Substitutions in an antibody Fv modelled against a Morganella morganii protein

The starting design was an antibody Fv, a pair of heavy-chain and light-chain variable domains, for which no reliable placement on the target was found. The target was the RNA polymerase alpha subunit C-terminal domain-containing protein of Morganella morganii, possibly represented by a single domain. All structures and outcomes here were computed from a model of the interface, and none was measured.

Target sequence: MARFEILTRGDSFPEILELGLSVRAANCLKQAGIVTTGLLLKETEVNLLRIPGIGSQILREIIESIKPFGLKLKKDSNSE

Starting design: VH: EVQLVESGGGVVQPGGSLRLSCAASGFTFSSYFMHWVRQAPGKGLEWVSVIEDEDSETYYADSVKGRFSISRDDSKNSLYLQMNSLRTEDTALYYCAKGIQYDDDVFLFLGFIMDVWGQGTTVTVSS VL: QSVLTQPPSASGTPGQRVTISCSGSSSNIGYFGVNWYQQLPGTAPKLLIYSNNQRPSGVPDRFSGSKSGTSASLAISGLQSEDEADYYCAAFDVGGRVVFGGGTKLTVL

Structure prediction before any mutation:
Amino acid sequence: MARFEILTRGDSFPEILELGLSVRAANCLKQAGIVTTGLLLKETEVNLLRIPGIGSQILREIIESIKPFGLKLKKDSNSE
Amino acid sequence: EVQLVESGGGVVQPGGSLRLSCAASGFTFSSYFMHWVRQAPGKGLEWVSVIEDEDSETYYADSVKGRFSISRDDSKNSLYLQMNSLRTEDTALYYCAKGIQYDDDVFLFLGFIMDVWGQGTTVTVSS
Amino acid sequence: QSVLTQPPSASGTPGQRVTISCSGSSSNIGYFGVNWYQQLPGTAPKLLIYSNNQRPSGVPDRFSGSKSGTSASLAISGLQSEDEADYYCAAFDVGGRVVFGGGTKLTVL
């Protein structure tokens, strides 16, 4: 019934600024149009790695920033 | 029928080590988060650790971090807890528990809800 | 002590309605909601309520749950002698852990 209702509203996700990302990581996401946590959560690891400036270290930073809020990136539909 | 059976409990001295096992059946083990929860005699529940499905992130309570290590072997439908540097306050009944159905959603926290529990295995740490 | 606060005991007579409260914070119940576990004497815990008010299959509808802000309540209507148990609230906490209440021992008089 309502178990996801609070968390699927925009006001349930932390603001992207609350994630505590480095300036570099935040700028990379902003340049790619990923300006909300909701938009970030629509991405997979593979897709994020394709963004200029996002390598494995910044990807790890992104993944670790959302875990405390009980969130993870969308799984890759193709494994690899 | 989902079943979880813990084993490996026993009596150890402070500073000792013990390895707990949990044998799972009746569900696709590899698809679920798996937990350890403990209960000291006459006390409440204390969450200990969880391991995610597949190639798995692990999470620990502060009280056991650095001393306990959770692992799983999906080919054997088994969950493990390696307990090192044991203390008297680790004395408890240790339960294995299965996370609820976890879909491929971004809500990691749902895997932290535990729907099936084993009967527990007793660990006693005493001099 | 327990991160979530529950009364240590509650009591009622058969047929009564009893509520058990659980107080948390924005970092747990506020963000993620509450789950409830029942532990009958000498047995393992059993999931009773999840995501504030959802009942797993097999849990009677006389058990219900609610959440308001950072607080939660478990209600048991039509109290029966087999409801005598310990009841724990639980929640995910920011930082990737489960936090429990201290438990409420329910006595059916």
């Amino acid at each position: 019934m309502a178990r996801f209702e609070i968390l699927t509203r925009g006001d349930s996700f932390p603001e992207i600024l609350e994630l505590g990302l480095s300036v570099r990581a935040a700028n990379c996401l902003k340049q790619a149009g990923i300006v909300t946590t909701g938009l970030l959560l629509k991405e997979t690891e593979v897709n994020l790695l394709r963004i200029p400036g996002i390598g494995s270290q910044i990807l790890r930073e992104i993944i670790e920033s959302i875990k405390p809020f009980g969130l993870k990136l969308k799984k890759d539909s193709n494994s690899e | 029928e989902v079943q979880l059976v813990e084993s490996g409990g026993g009596v150890v001295q402070p500073g000792g080590s013990l390895r707990l096992s949990c044998a799972a059946s009746g569900f696709t083990f590899s698809s679920y988060f798996m937990h350890w929860v403990r209960q000291a005699p006459g006390k409440g529940l204390e969450w200990v650790s969880v391991i995610e499905d597949e190639d798995s992130e692990t999470y620990y309570a502060d009280s056991v971090k650095g001393r306990f290590s959770i692992s799983r072997d999906d080919s054997k439908n088994s969950l493990y807890l390696q307990m090192n540097s044991l203390r008297t306050e680790d004395t408890a009944l240790y339960y294995c528990a299965k996370g609820i159905q976890y879909d491929d959603d971004v809500f990691l926290f749902l895997g932290f809800i535990m729907d099936v529990w084993g009967q527990g295995t007793t660990v006693t740490v005493s001099s | 002590q327990s991160v979530l606060t529950q009364p240590p005991s509650a009591s009622g007579t058969p047929g009564q309605r009893v509520t058990i409260s659980c107080s948390g914070s924005s970092s747990n119940i506020g963000y993620f909601g509450v789950n409830w576990y029942q532990q009958l004497p000498g047995t393992a815990p059993k999931l009773l309520i999840y995501s504030n008010n959802q009942r797993p299959s097999g849990v009677p509808d006389r058990f219900s749950g609610s959440k308001s802000g950072t607080s939660a309540s478990l209600a048991i209507s039509g109290l029966q002698s087999e409801d005598e148990a310990d009841y724990y609230c639980a929640a995910f906490d920011v930082g990737g852990r489960v936090v429990f209440g201290g438990g409420t021992k329910l006595t059916v008089l």

Residues were numbered sequentially along each chain, without an antibody numbering scheme. Each mutant was made from, and compared with, the baseline, the best design up to that point.

1. Heavy-chain D105G in CDR-H3 and light-chain G96D in CDR-L3 lowered computed binding. One loop lost a carboxylate and the other gained one, but with neither design docked convincingly, no contact could explain the decline.

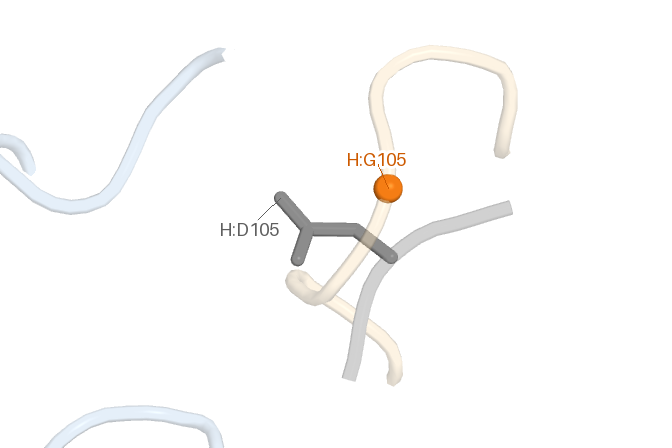
Heavy-chain D105G, old binder overlaid on the new pose, with the old side chain gray, the new one orange and no target residue (blue in the close-ups) near enough to draw. In every panel, a dashed line is a polar contact in that particular model; some don't hold up in repeat predictions, and the text doesn't count them.

2. With heavy-chain F33W in CDR-H1, the modelled interface deteriorated. The larger aromatic ring left the placement of the Fv unresolved, and the starting design remained the baseline.

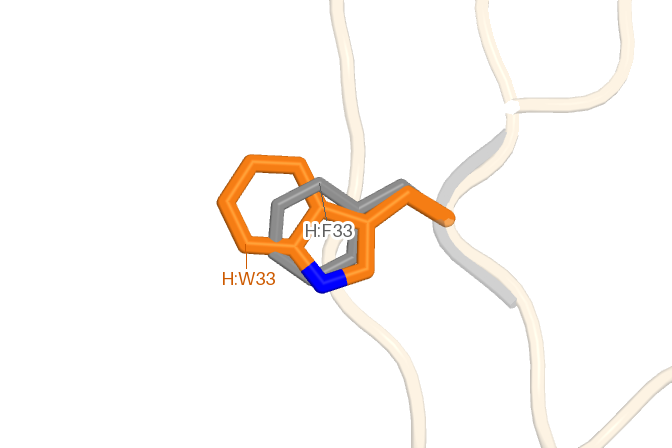
Heavy-chain F33W, old binder overlaid on the new pose, with no target residue in range.

3. Heavy-chain E52D in CDR-H2, combined with light-chain Q54N in CDR-L2, raised computed binding, and the mutant became the baseline. Each substitution shortened a side chain by one methylene while keeping its functional group. The Fv now adopted a defined pose, yet neither new residue touched the target consistently, so any benefit was presumably indirect.

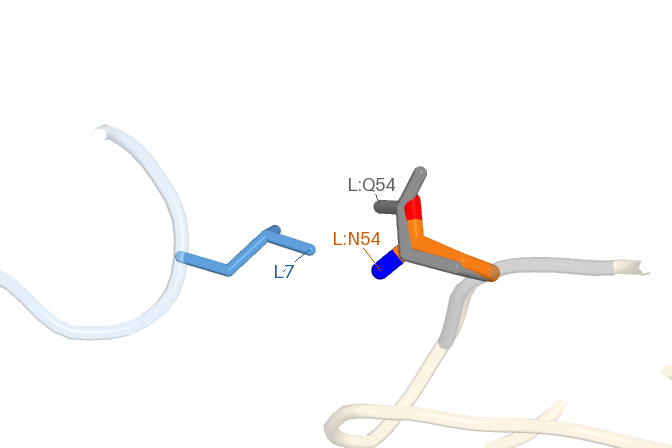
Light-chain Q54N and target L7, with the old binder overlaid on the new pose.

4. Computed binding fell sharply with heavy-chain V106F in CDR-H3. The valine had rested against target L41, K72 and K74 and made a main-chain hydrogen bond with K72. With phenylalanine there was no dependable pose, suggesting that the ring was too bulky for a site where the backbones had to lie close together.

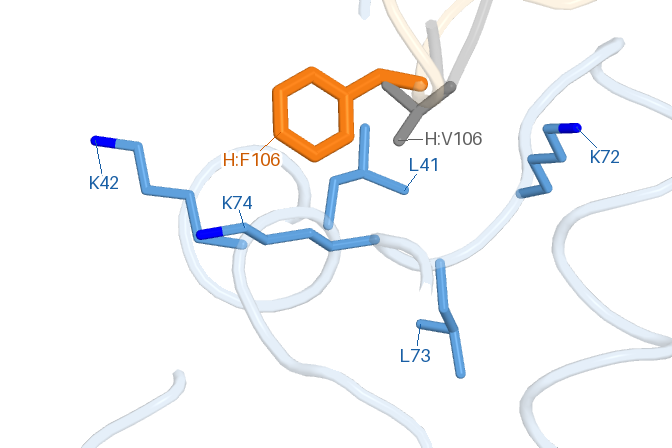
Heavy-chain V106F with target L41, K42, K72, L73 and K74.

5. Light-chain Y31R, S51P and F92R, one in each CDR, made the modelled interface much poorer. Light-chain Y31 had lain against target F13, P14, E18 and F69, hydrogen-bonding to E18, while light-chain F92 had covered target F69 and G70. Light-chain S51 had made no lasting contact. The mutant no longer docked reliably. Placing charges on a largely nonpolar patch was a plausible cause, although the proline might also have distorted CDR-L2.

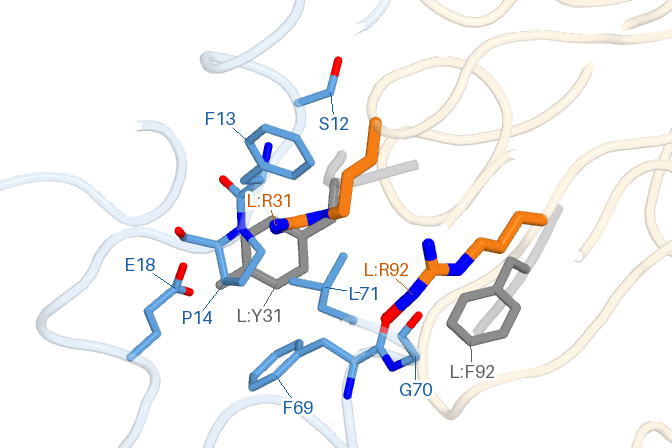
Light-chain Y31R and F92R near target F13, P14, E18, F69 and G70.

6. When heavy-chain Q101V and V106M accompanied light-chain Y31R, computed binding dropped steeply. Heavy-chain Q101 had only grazed target F4, but the other substitutions removed the compact valine beside target L41 and the tyrosine over target F13 and F69. The pose again became uncertain. Arginine could in principle have paired with target E18, but there was no sign that this compensated, and the individual effects could not be separated.

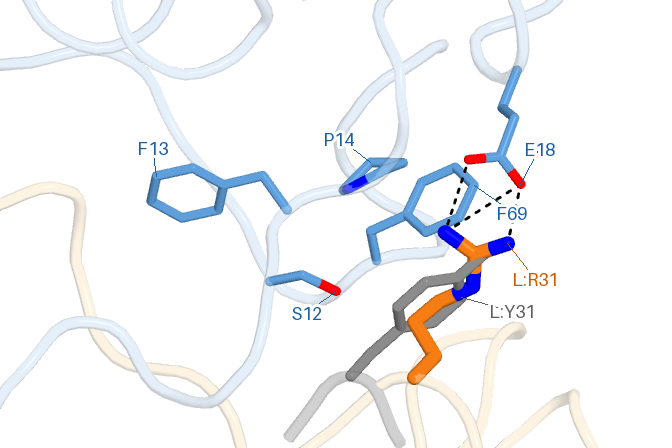
Light-chain Y31R with target S12, F13, P14, E18 and F69.

7. Heavy-chain Y102G with light-chain N54Q and G96L greatly improved the modelled interface. All were carried forward, returning light-chain position 54 to glutamine. Light-chain G96 had merely brushed target P68, whereas leucine lay against target K67, whose long aliphatic stem suits a nonpolar neighbour. The other substituted positions had no stable target contact before or after. As the Fv shifted, heavy-chain F33 reached target K72, and heavy-chain D53 and E54 met target K75, the former through a salt bridge. Heavy-chain F109 left target L71, and light-chain Y31 left target F13 and P14. The gain could have come from the leucine, from a more flexible CDR-H3, or from the substitutions together.

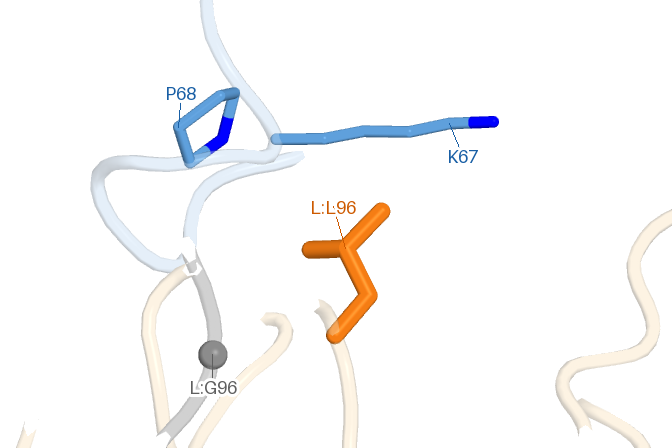
Light-chain G96L with target K67 and P68.

8. Heavy-chain D105Y and F107W, together with light-chain Y31D, brought a large fall in computed binding. In a shifted pose, heavy-chain position 105 kept its backbone hydrogen bond to target K72 but lost target K74. Heavy-chain F107 had nestled among target L7, F13 and L71, and tryptophan exchanged L7 for I6. The light-chain aspartate lost the tyrosine's contact with target F69. Reduced aromatic coverage or an oversized indole could each have contributed.

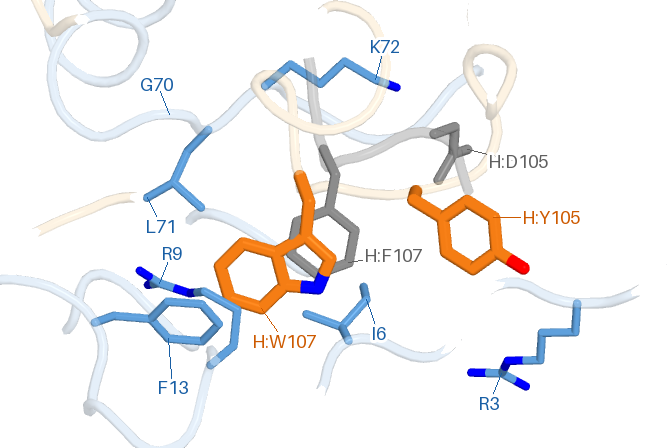
Heavy-chain F107W and D105Y near target R3, I6, F13, L71 and K72.

9. The modelled interface deteriorated severely with heavy-chain F109S and light-chain F32Y, the latter in CDR-L1. Heavy-chain F109 had contacted target I6 and G70, with a main-chain hydrogen bond to G70, and light-chain F32 had lain over target F69 and G70. No credible pose remained. Losing a whole ring to serine seemed the likelier cause, but the added tyrosine hydroxyl was not tested alone.

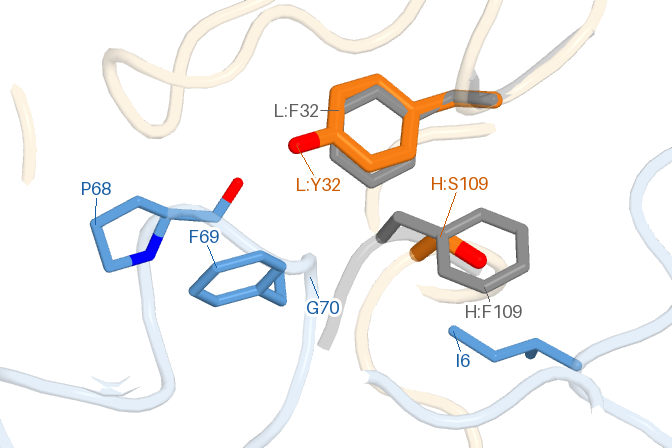
Light-chain F32Y and heavy-chain F109S, overlaid on the earlier pose, with target I6, P68, F69 and G70.

10. Heavy-chain F33Y and L110F sent computed binding down. The tyrosine only skimmed target K72, against which phenylalanine had packed, and heavy-chain position 110 formed no persistent contact with either side chain. The Fv moved, costing heavy-chain D105 its backbone hydrogen bond to target K72, heavy-chain V106 its contact with target K74, and heavy-chain F107 its contact with target L7. Changes at the periphery thus appeared to loosen the seating of CDR-H3.

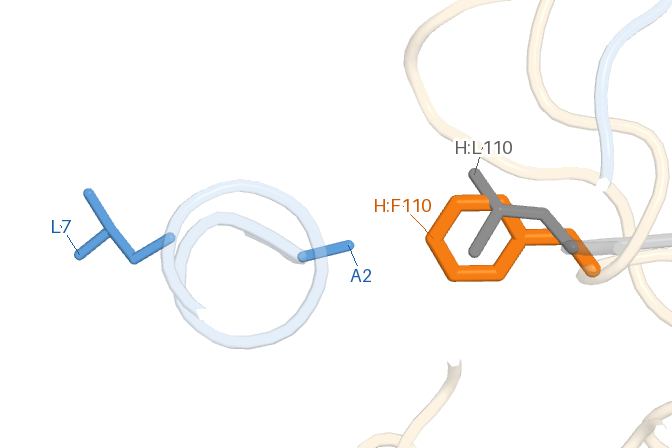
Heavy-chain L110F with target A2 and L7.

11. For heavy-chain F107N and F109D, computed binding was far below the baseline. Between them, the phenylalanines had covered target I6, L7, F13, G70 and L71, and without them the Fv found no settled position. Small polar side chains were probably unable to fill this hydrophobic surface, and burying a carboxylate there would be costly.

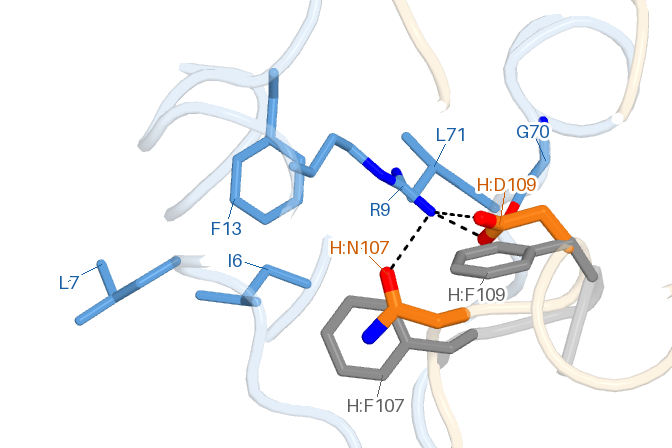
Heavy-chain F107N and F109D with target I6, L7, R9, F13, G70 and L71.

12. Heavy-chain D104E, D105S and L108D, all in CDR-H3, markedly degraded the modelled interface. Heavy-chain D104 had made no regular contact, while D105 had engaged target K72 and K74. Heavy-chain L108 had spanned target K67, G70, L71 and K72 and hydrogen-bonded to G70 through the backbone. The mutant could not be placed with confidence. Despite the neighbouring lysines, position 108 may have needed nonpolar bulk more than an opposite charge, though the substitutions were not tested separately.

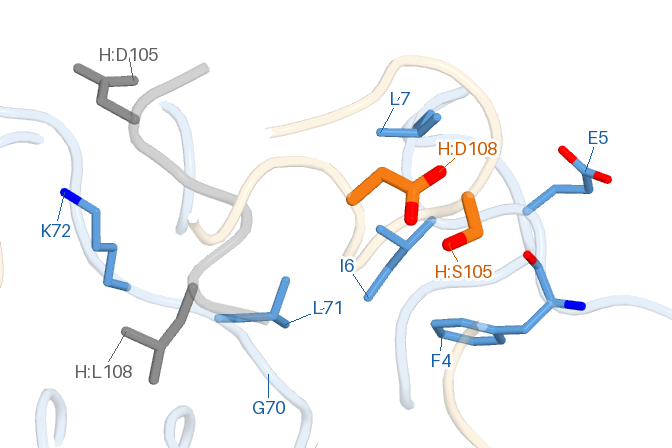
Heavy-chain L108D and D105S, overlaid on the earlier pose, near target I6, L7, G70, L71 and K72.

13. Heavy-chain S56G in CDR-H2 left computed binding essentially unchanged, and the baseline was kept. Neither residue held a contact with the target. Elsewhere, heavy-chain V106 picked up target L41 while heavy-chain F107 let go of target L7, an apparently even exchange.

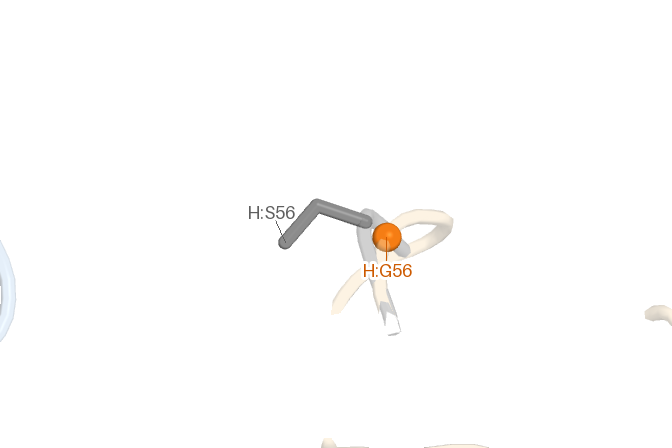
Heavy-chain S56G, with no target residue close enough to show.

14. With light-chain D93Q in CDR-L3, the modelled interface improved, giving a new baseline. Neither side chain engaged the target steadily, but the pose moved. Heavy-chain D103 formed a salt bridge with target K72, and heavy-chain V106 and F109 gained target L41 and L71, respectively. Heavy-chain F33 lost target K72, and heavy-chain D53 and E54 lost target K75. Removing the charge seemed to act indirectly, favoring closer engagement of CDR-H3 at the expense of the other heavy-chain loops.

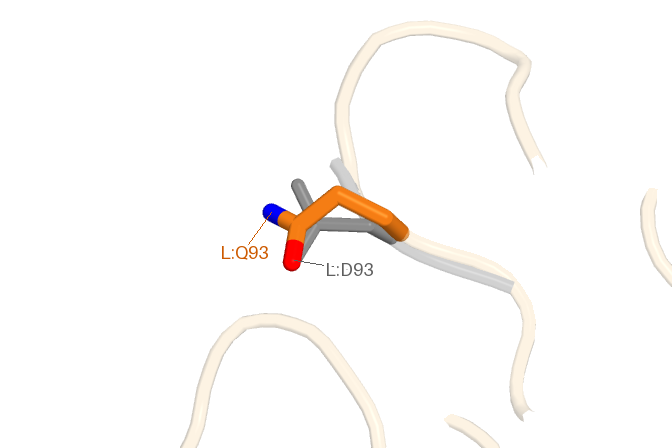
Light-chain D93Q, old binder overlaid on the new pose, with no target residue nearby.

15. Light-chain Q54K, F92W and V94L reduced computed binding substantially. At light-chain position 92, tryptophan kept target G70 but lost F69. Leucine preserved the valine's contacts with target P68 and F69, and position 54 remained without a stable partner. In the altered pose, the salt bridge from heavy-chain D103 to target K72 broke, heavy-chain L108 traded target K72 for K67, and heavy-chain F109 lost target L71. The bulkier CDR-L3 may have displaced CDR-H3.

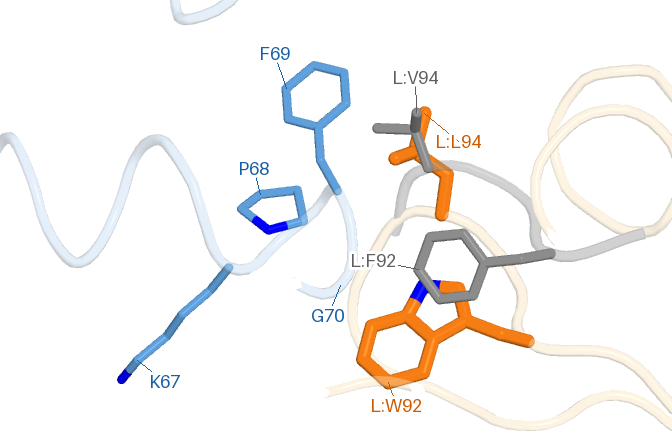
Light-chain F92W and V94L with target K67, P68, F69 and G70.

16. After heavy-chain F109R and light-chain G30E, the modelled interface was much worse. The arginine kept the main-chain bond and packing with target G70, added a salt bridge to target D11, and hydrogen-bonded to the backbone of target S12 and F69. However, it gave up target I6 and L71. Light-chain position 30 touched target S12 only lightly in both designs. Heavy-chain E54 gained a salt bridge to target K72, while light-chain Y31 lost target F69. The new polar contacts apparently could not repay the lost hydrophobic packing, although the glutamate may have shared responsibility.

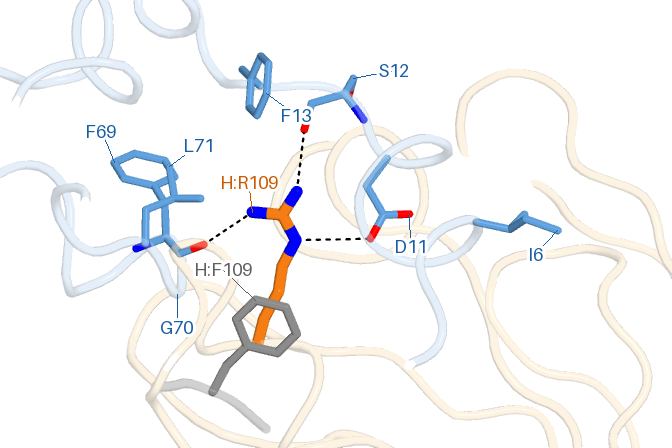
Heavy-chain F109R near target I6, D11, S12, F69, G70 and L71.

The best design was mutant 14, which carried heavy-chain E52D and Y102G and light-chain D93Q and G96L. Its interface was confidently predicted, and its computed binding was far above that of the starting design.

Final design: VH: EVQLVESGGGVVQPGGSLRLSCAASGFTFSSYFMHWVRQAPGKGLEWVSVIDDEDSETYYADSVKGRFSISRDDSKNSLYLQMNSLRTEDTALYYCAKGIQGDDDVFLFLGFIMDVWGQGTTVTVSS VL: QSVLTQPPSASGTPGQRVTISCSGSSSNIGYFGVNWYQQLPGTAPKLLIYSNNQRPSGVPDRFSGSKSGTSASLAISGLQSEDEADYYCAAFQVGLRVVFGGGTKLTVL

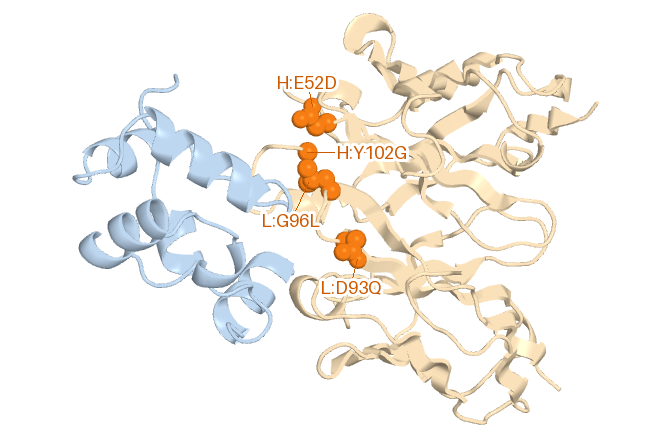
The final complex, with the target pale blue, the binder pale orange and side chains differing from the start as orange spheres.

Against this target, the predictions favored a CDR-H3 that hydrogen-bonded, backbone to backbone, with target G70 and K72. Its preferred side chains were a compact valine at heavy-chain 106 beside target L41 and K74, leucine at 108 over target G70 and K72, and phenylalanines at 107 and 109 on the hydrophobic patch of target I6, L7, F13 and L71. Around target P68 and F69, they favored the light-chain aromatics Y31, F32 and F92, supported by the aliphatic light-chain V94 and L96. Light-chain Y31 also reached target F13 and P14 and hydrogen-bonded to target E18.

Charge was best accommodated at the rim, where heavy-chain E57, D103 and D105 paired with target K67, K72 and R3, respectively. A neutral glutamine was preferred to aspartate at light-chain 93, even without direct contact. The predictions argued against enlarging heavy-chain V106 and, on the less certain evidence of combined substitutions, against making the central hydrophobic residues polar or charged, or replacing the interface phenylalanines with tryptophan.